Client: The target is a putative gamma-glutamylcyclotransferase from Rhodospirillales.

Target sequence: MILFLYGTLLDPEVLARMSGEPDLPRRLRPARLQGWRRVFLRGTPYPTLVEDAASVVEGAAVRAGPAALARLSEYEGSAYAMVPLTVMTDGGPLRARAWIAPASRADADRPWP

Starting minibinder: SRPRTPERQAVFERFADITVRYLAALSRRLREGTPESVREAARLAREYRAVARLAMRLPPELRLEGRR

Structure prediction before any mutation:
């Protein structure tokens, strides 16, 4: 499965520890997600995404196996859901999934700078 | 959600600010890979972790909402 990472899992130390795969961060590829923007998840310093046709999110793409995916899903918890989307890389478009909270949980009054 | 004390609000704001800057630096390091981008990401990583440790050390009634 290809994951699009835009939040705390971009941190190599976090990704390695939470996935249980020390080499996973070295396989991150730059990726862009068009038509979305980062916002704060309400009441937290952590990001989620909302649809916004004029915006682009800079992040990373990575292939994760079943064990890493299961561990990362536990880290993300129940507040986020896996959302299918297409990201752009230097190798072209990739179908991916990202953890995104429900739009009702987005803090629209606190834009991500 | 629980009301924030001034102390908890200050930690929240600091953590939110450093999170924004750090994620941008991580994305830039990945995209550019220049010595400058690597150094900036490393600098912000240390600040980010220091603020995260501060947030973890608050009394339970003052802690930020936990990571998801």
């Amino acid at each position: 499965m290809i994951l699009f990472l835009y939040g705390t899992l971009l941190d190599p130390e976090v990704l390695a520890r939470m996935s249980g795969e020390p080499d996973l961060p070295r396989r991150l590829r730059p990726a862009r997600l068009q038509g979305w923007r980062r916002v704060f998840l309400r009441g937290t310093p952590y990001p989620t995404l909302v649809e916004d046709a004029a915006s682009v999110v800079e992040g990373a793409a990575v292939r994760a196996g079943p064990a890493a995916l299961a561990r990362l899903s536990e880290y993300e918890g129940s507040a986020y859901a896996m959302v299918p989307l297409t990201v752009m890389t230097d190798g072209g478009p990739l179908r991916a999934r990202a953890w995104i909270a429900p739009a009702s949980r987005a803090d629209a009054d606190r834009p991500w700078p | 959600s629980r009301p924030r004390t001034p102390e908890r609000q200050a930690v929240f704001e600091r953590f939110a600010d450093i999170t924004v800057r750090y994620l941008a630096a991580l994305s830039r390091r990945l995209r550019e890979g220049t010595p400058e981008s690597v150094r900036e990401a490393a600098r912000l990583a240390r600040e980010y972790r220091a603020v995260a440790r501060l947030a973890m050390r608050l009394p339970p009634e003052l802690r930020l909402e936990g990571r998801r």

Consultant: Every structure and outcome here is computed by a model that predicts structures, with no measurement of binding behind it.

Client: What does Val20→Ile + Arg49→Leu do to the binder?

Consultant: It is predicted to impair binding severely. In the starting design, Val20 on helix 1 nestles against the target's Phe40, Trp112 and Pro113, while Arg49 on helix 2 forms salt bridges with the target's Asp11 and Glu13. The variant cannot be placed reliably on the target. Crowding by isoleucine, the loss of the charge pairs, or both could be responsible.

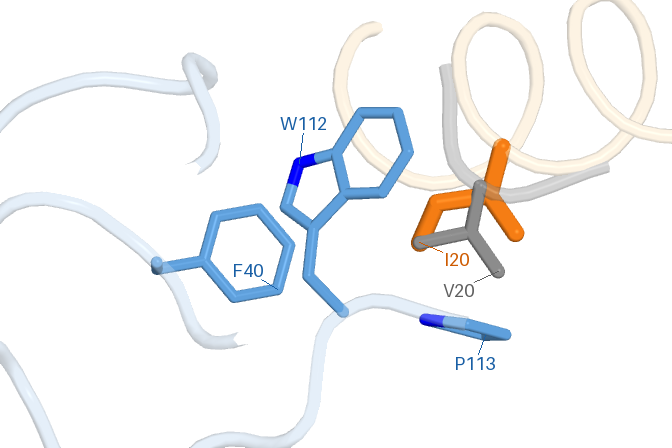
Val20→Ile beside target Phe40, Trp112 and Pro113, with the old side chain in gray, the new one in orange and target residues in blue. Here and below, any dashes link polar atoms that lie close in one sampled model; some don't hold up in repeat predictions, and the text doesn't count them.

Client: How about Tyr22→Asn + Leu26→Trp?

Consultant: Predicted affinity is far lower. The binder's Tyr22 normally hydrogen-bonds to target Asp11, and its Leu26 lies against target Leu10 and Asp11. No trustworthy arrangement emerges for the variant. Asparagine may be too short to reach the acid and tryptophan too bulky to fit, but their effects cannot be separated.

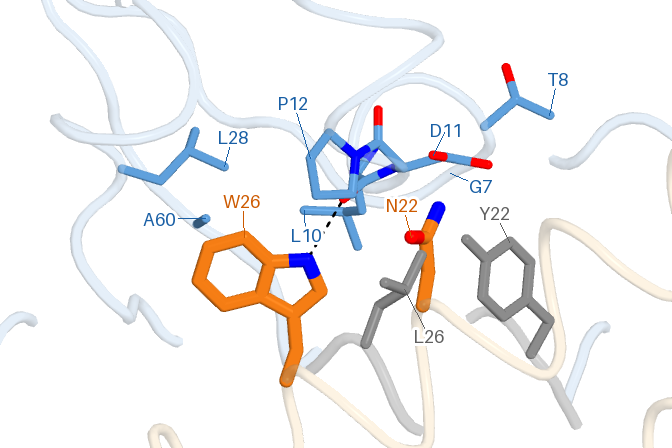
Tyr22→Asn + Leu26→Trp, with target residues including Leu10, Asp11 and Pro12.

Client: And Ser27→Ile?

Consultant: This replacement is predicted to strengthen binding, and the variant becomes the incumbent. Serine, on helix 1, makes a hydrogen bond to the backbone of target Glu58. Isoleucine instead rests against the target's Leu10, Glu58 and Gly59, and binder Arg31 gains contact with target Pro30. Covering this patch with a nonpolar side chain is apparently worth more than the hydrogen bond.

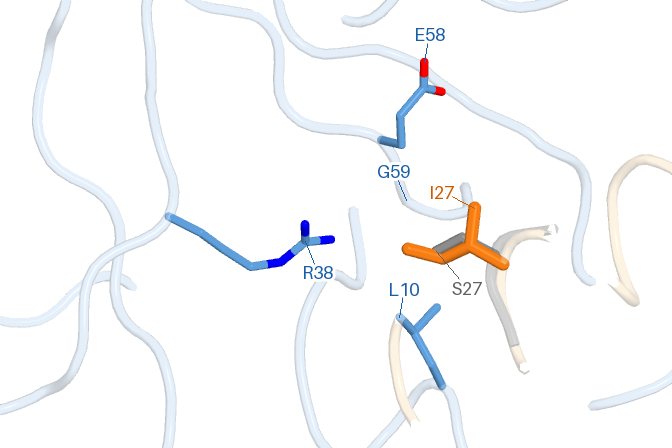
Ser27→Ile among target Leu10, Arg38, Glu58 and Gly59.

Client: With Ile27 in place, what happens with Phe12→Val?

Consultant: It underperforms the incumbent by a wide margin in silico. Phe12, early in helix 1, spreads its ring across the target's Gly43, Thr44, Pro45 and Arg110. Valine keeps no lasting contact with the target, probably because its short, branched side chain cannot reach those loops.

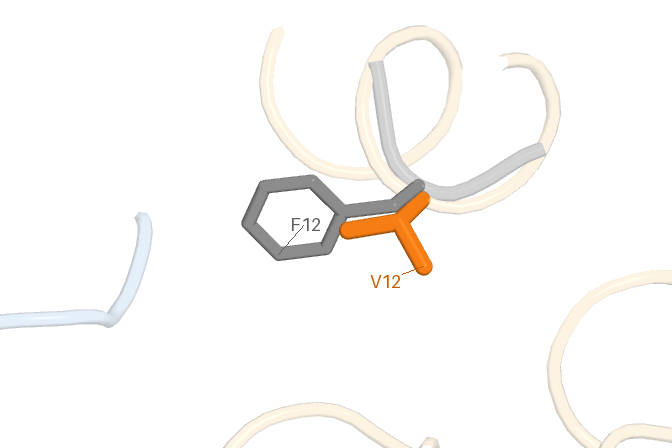
Phe12→Val, with the old binder superimposed on the new pose and no target residue near enough to draw.

Client: What about Val20→Ala + Ala55→Phe?

Consultant: The pair is predicted to stabilize the complex, so both join Ile27 in the incumbent. Ala20 gives up target Phe40 but keeps Trp112 and Pro113. On helix 2, where alanine had no regular partner, Phe55 reaches target Pro45. Binder Ala16 trades that proline for target Trp112 and Pro113, binder Thr19 also meets Trp112, and binder Leu30 loses target Arg29 and Ala60. A smaller side chain may let helix 1 settle against the tryptophan while the new ring covers Pro45, though neither replacement can be credited alone.

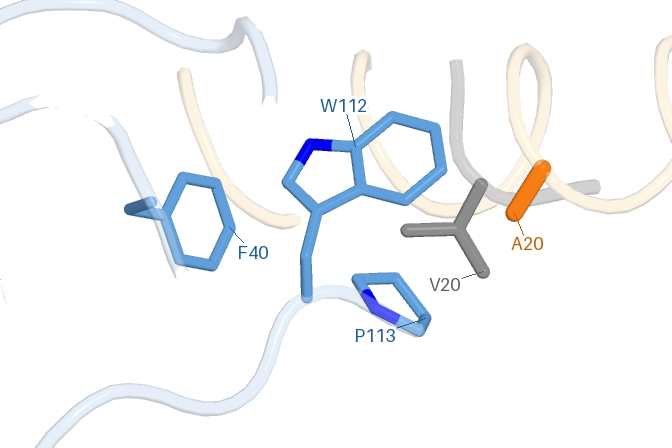
Val20→Ala facing target Phe40, Trp112 and Pro113.

Client: How does Leu23→Val compare with that design?

Consultant: It is predicted to weaken binding. From the middle of helix 1, Leu23 contacts the target's Gly7, Leu10 and Trp112. Valine retains only Gly7, and binder Ala16 also loses target Trp112. Leucine's extra length seems necessary to span this hydrophobic surface.

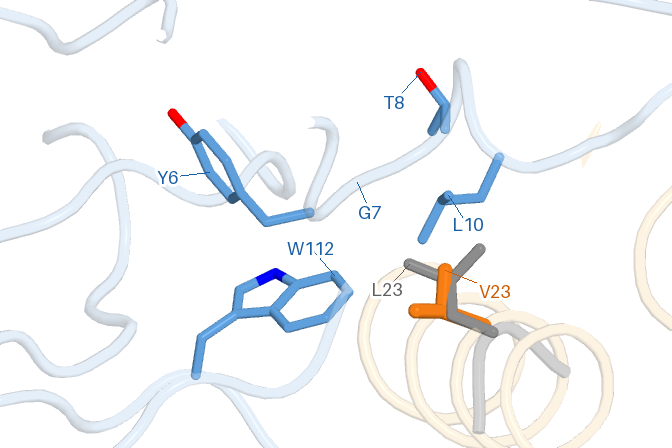
Leu23→Val, with target residues including Gly7, Leu10 and Trp112.

Client: What is the effect of Arg29→Lys?

Consultant: Predicted affinity is about the same, and the incumbent stays. Arg29 on helix 1 only grazes target Pro12, and lysine finds no consistent partner. Exchanging one long, positive side chain for another at the rim probably changes little that the target can sense.

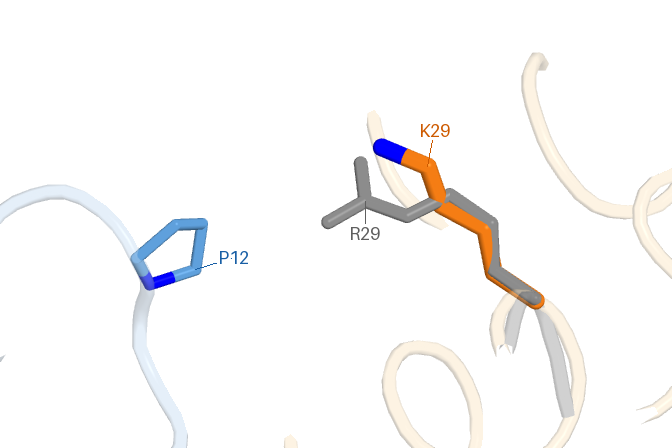
Arg29→Lys near target Pro12.

Client: And Tyr22→Ser + Arg31→Leu?

Consultant: Together they are predicted to destabilize the complex greatly. In the incumbent, Tyr22 both leans on and hydrogen-bonds to target Asp11, while Arg31 touches target Pro30. The variant's placement is too uncertain to read new contacts from. Both variants that shorten Tyr22 fare badly, which suggests that its ring and reach matter, but each carries another replacement that could share the blame.

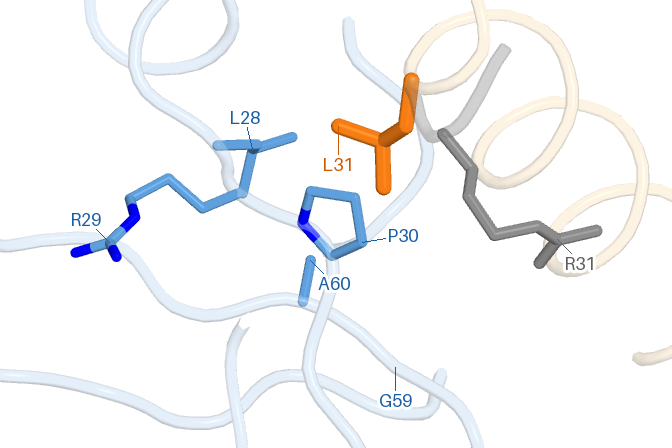
Arg31→Leu near target Leu28, Arg29 and Pro30, with the variant overlaid on the earlier design's pose.

Client: What comes of Leu23→Ile + Leu26→Tyr?

Consultant: This variant underperforms in silico. Ile23 holds the target's Gly7 and Leu10 but misses Trp112. Where Leu26 covers target Leu10, Asp11 and Pro12, tyrosine meets only Pro12. Binder Ile27 loses target Leu10, and binder Tyr22 exchanges its hydrogen bond to target Asp11 for contact with Pro12. The binder's Tyr48 now bonds to Asp11, apparently without making up the difference. The likely lesson is that this surface depends on side-chain shape as well as hydrophobicity.

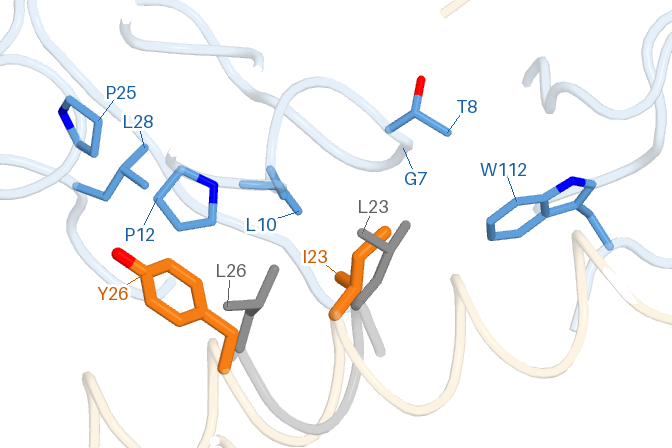
Leu23→Ile + Leu26→Tyr, with target residues including Gly7, Leu10, Pro12 and Trp112.

Client: How does Phe12→Tyr fare?

Consultant: It roughly matches the incumbent in silico and is not carried forward. Either ring lies along the target's Gly43, Thr44 and Pro45, although binder Phe55 loses its contact with Pro45 in the variant. Taken with the valine result, this suggests that the six-membered ring does the work and that a hydroxyl is tolerated.

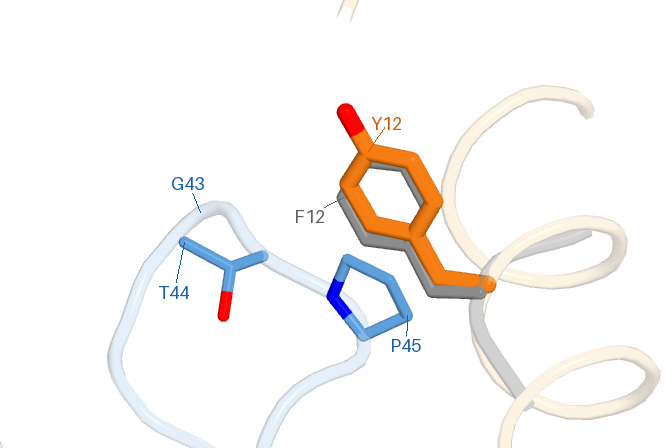
Phe12→Tyr alongside target Gly43, Thr44 and Pro45.

Client: What about Leu30→Asp?

Consultant: It is predicted to weaken binding drastically. Leu30, late in helix 1, sits against the target's Leu28 and Pro30, and with aspartate there the model finds no dependable way to seat the binder. A carboxylate would presumably have to shed water to lie against these nonpolar side chains, with no positive charge from them in return.

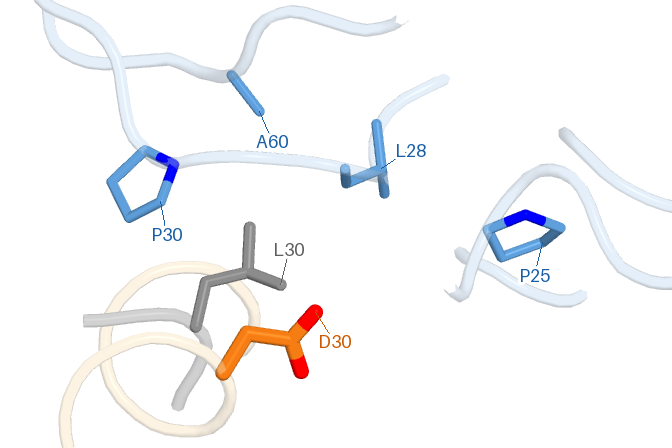
Leu30→Asp near target Pro25, Leu28, Pro30 and Ala60, with the variant overlaid on the earlier design's pose.

Client: And Arg67→Val?

Consultant: Predicted binding is essentially unchanged, so arginine stays. In the incumbent, this residue of the binder's tail rests on target Tyr46, which valine merely brushes. That contact seems to contribute little in this design.

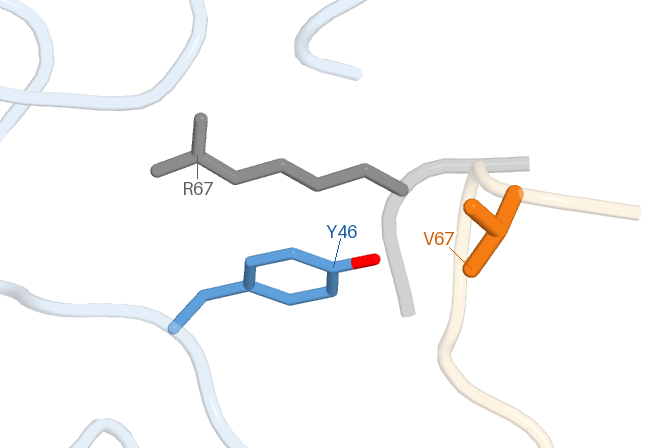
Arg67→Val near target Tyr46, with the old binder superimposed on the new pose.

Client: What does Glu65→Arg do?

Consultant: It performs on a par with the incumbent in silico, and glutamate is retained. Glu65, also in the tail, has only a glancing contact with target Thr44, and arginine makes none that persists. Tolerance of a charge reversal suggests a side chain that mostly faces solvent.

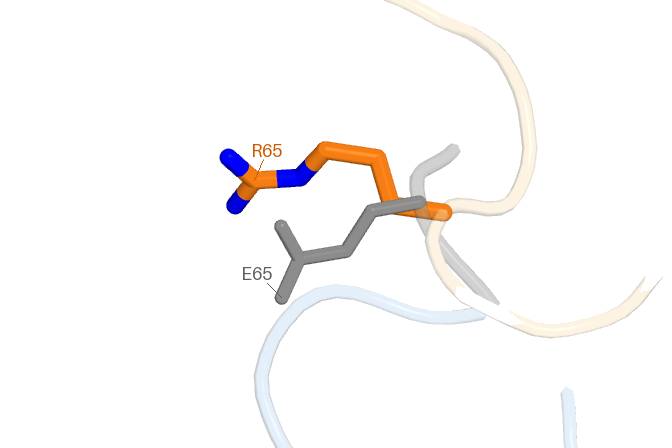
Glu65→Arg, with no target residue close enough to be shown.

Client: How about Phe12→Trp + Ala16→Glu?

Consultant: Predicted affinity is much lower. Tryptophan leaves the target's Gly43, Thr44 and Pro45 for Arg110. Glu16 forms a salt bridge with that same arginine but abandons alanine's contacts with target Phe40, Trp112 and Pro113. The binder shifts, picking up contacts such as its Phe15 with target Phe40, while its Glu13 loses the bridge to target Arg110 and its Ala20 parts from target Trp112. Either larger side chain could be displacing the helix, and a new salt bridge need not mean a better interface.

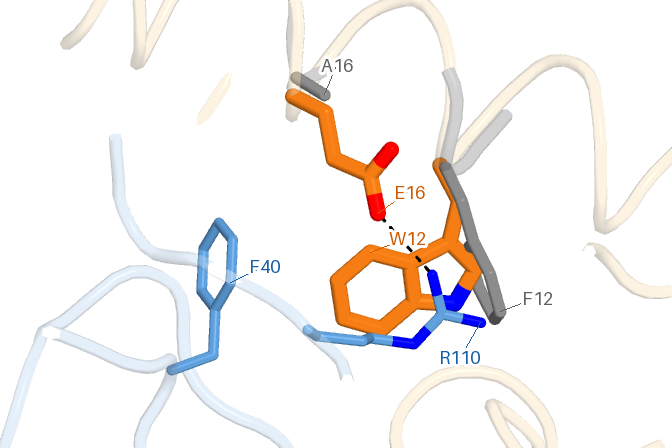
Phe12→Trp + Ala16→Glu by target Phe40 and Arg110, with the old binder superimposed on the new pose.

Client: And Glu13→Arg + Phe15→Ser?

Consultant: That combination is predicted to impair binding. On helix 1, Glu13 touches target Phe40 and pairs with target Arg110, whereas arginine has no stable partner. Phe15 covers target Pro45 and Tyr46, and serine keeps only Pro45. The binder moves here too, and despite new contacts farther along the helix, its Ala16 loses target Trp112 and Pro113. Repulsion between the arginines and the missing ring are both plausible causes.

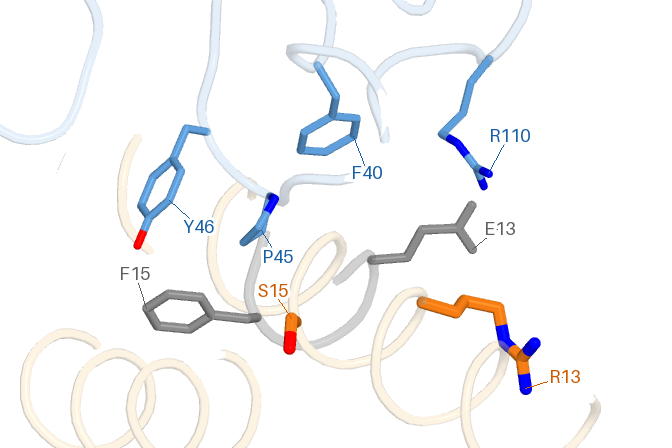
Glu13→Arg + Phe15→Ser with target Phe40, Pro45, Tyr46 and Arg110.

Client: What happens with Leu64→Gly?

Consultant: It is predicted to improve binding, giving a new incumbent. Leu64 in the tail lies on target Thr44 and Pro45, while glycine just skims target Gly43. However, binder Glu65 gains a backbone-to-backbone hydrogen bond with Gly43, and binder Arg67 gains a hydrogen bond to target Tyr75. Glycine's flexibility may let the tail take a better path, outweighing the loss of leucine's contacts and of binder Phe15's contact with target Tyr46.

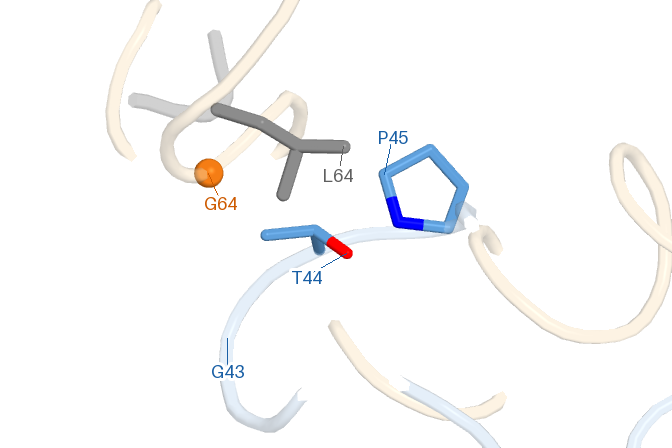
Leu64→Gly beside target Gly43, Thr44 and Pro45.

Client: Which design is best overall?

Consultant: The one carrying Val20→Ala + Ser27→Ile + Ala55→Phe + Leu64→Gly. It far outperforms the starting design in silico, and its interface is modelled with confidence.

Final sequence: SRPRTPERQAVFERFADITARYLAALIRRLREGTPESVREAARLAREYRAVARLFMRLPPELRGEGRR

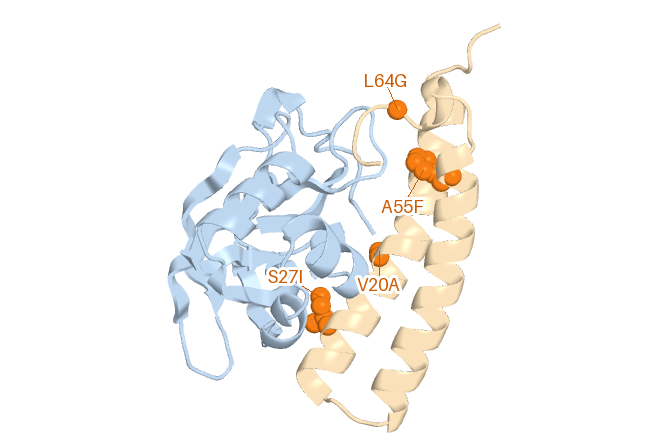
The whole final complex, with the target in pale blue, the binder in pale orange and the side chains that differ from the start as orange spheres.

Client: So what does this target want from a binder?

Consultant: The predictions favor a closely fitted, mostly nonpolar face on helix 1. Single replacements support phenylalanine or tyrosine at binder position 12, leucine at 23 and 30, and isoleucine at 27. In the tail they favor glycine at 64, with latitude at 65 and 67, at least before that glycine is introduced. Position 29 accepts arginine or lysine.

Paired replacements point less firmly to alanine at binder positions 16 and 20 against target Trp112, phenylalanine at 15 and 55 against target Pro45, and leucine at 26. They also favor keeping the binder's polar partners: Glu13 for target Arg110, Tyr22 for target Asp11, and Arg49 for the target's Asp11 and Glu13. The predictions argue against putting charge on the nonpolar face, shortening the binder's Phe12 or Leu23, and probably adding bulk where helix 1 lies close to the target.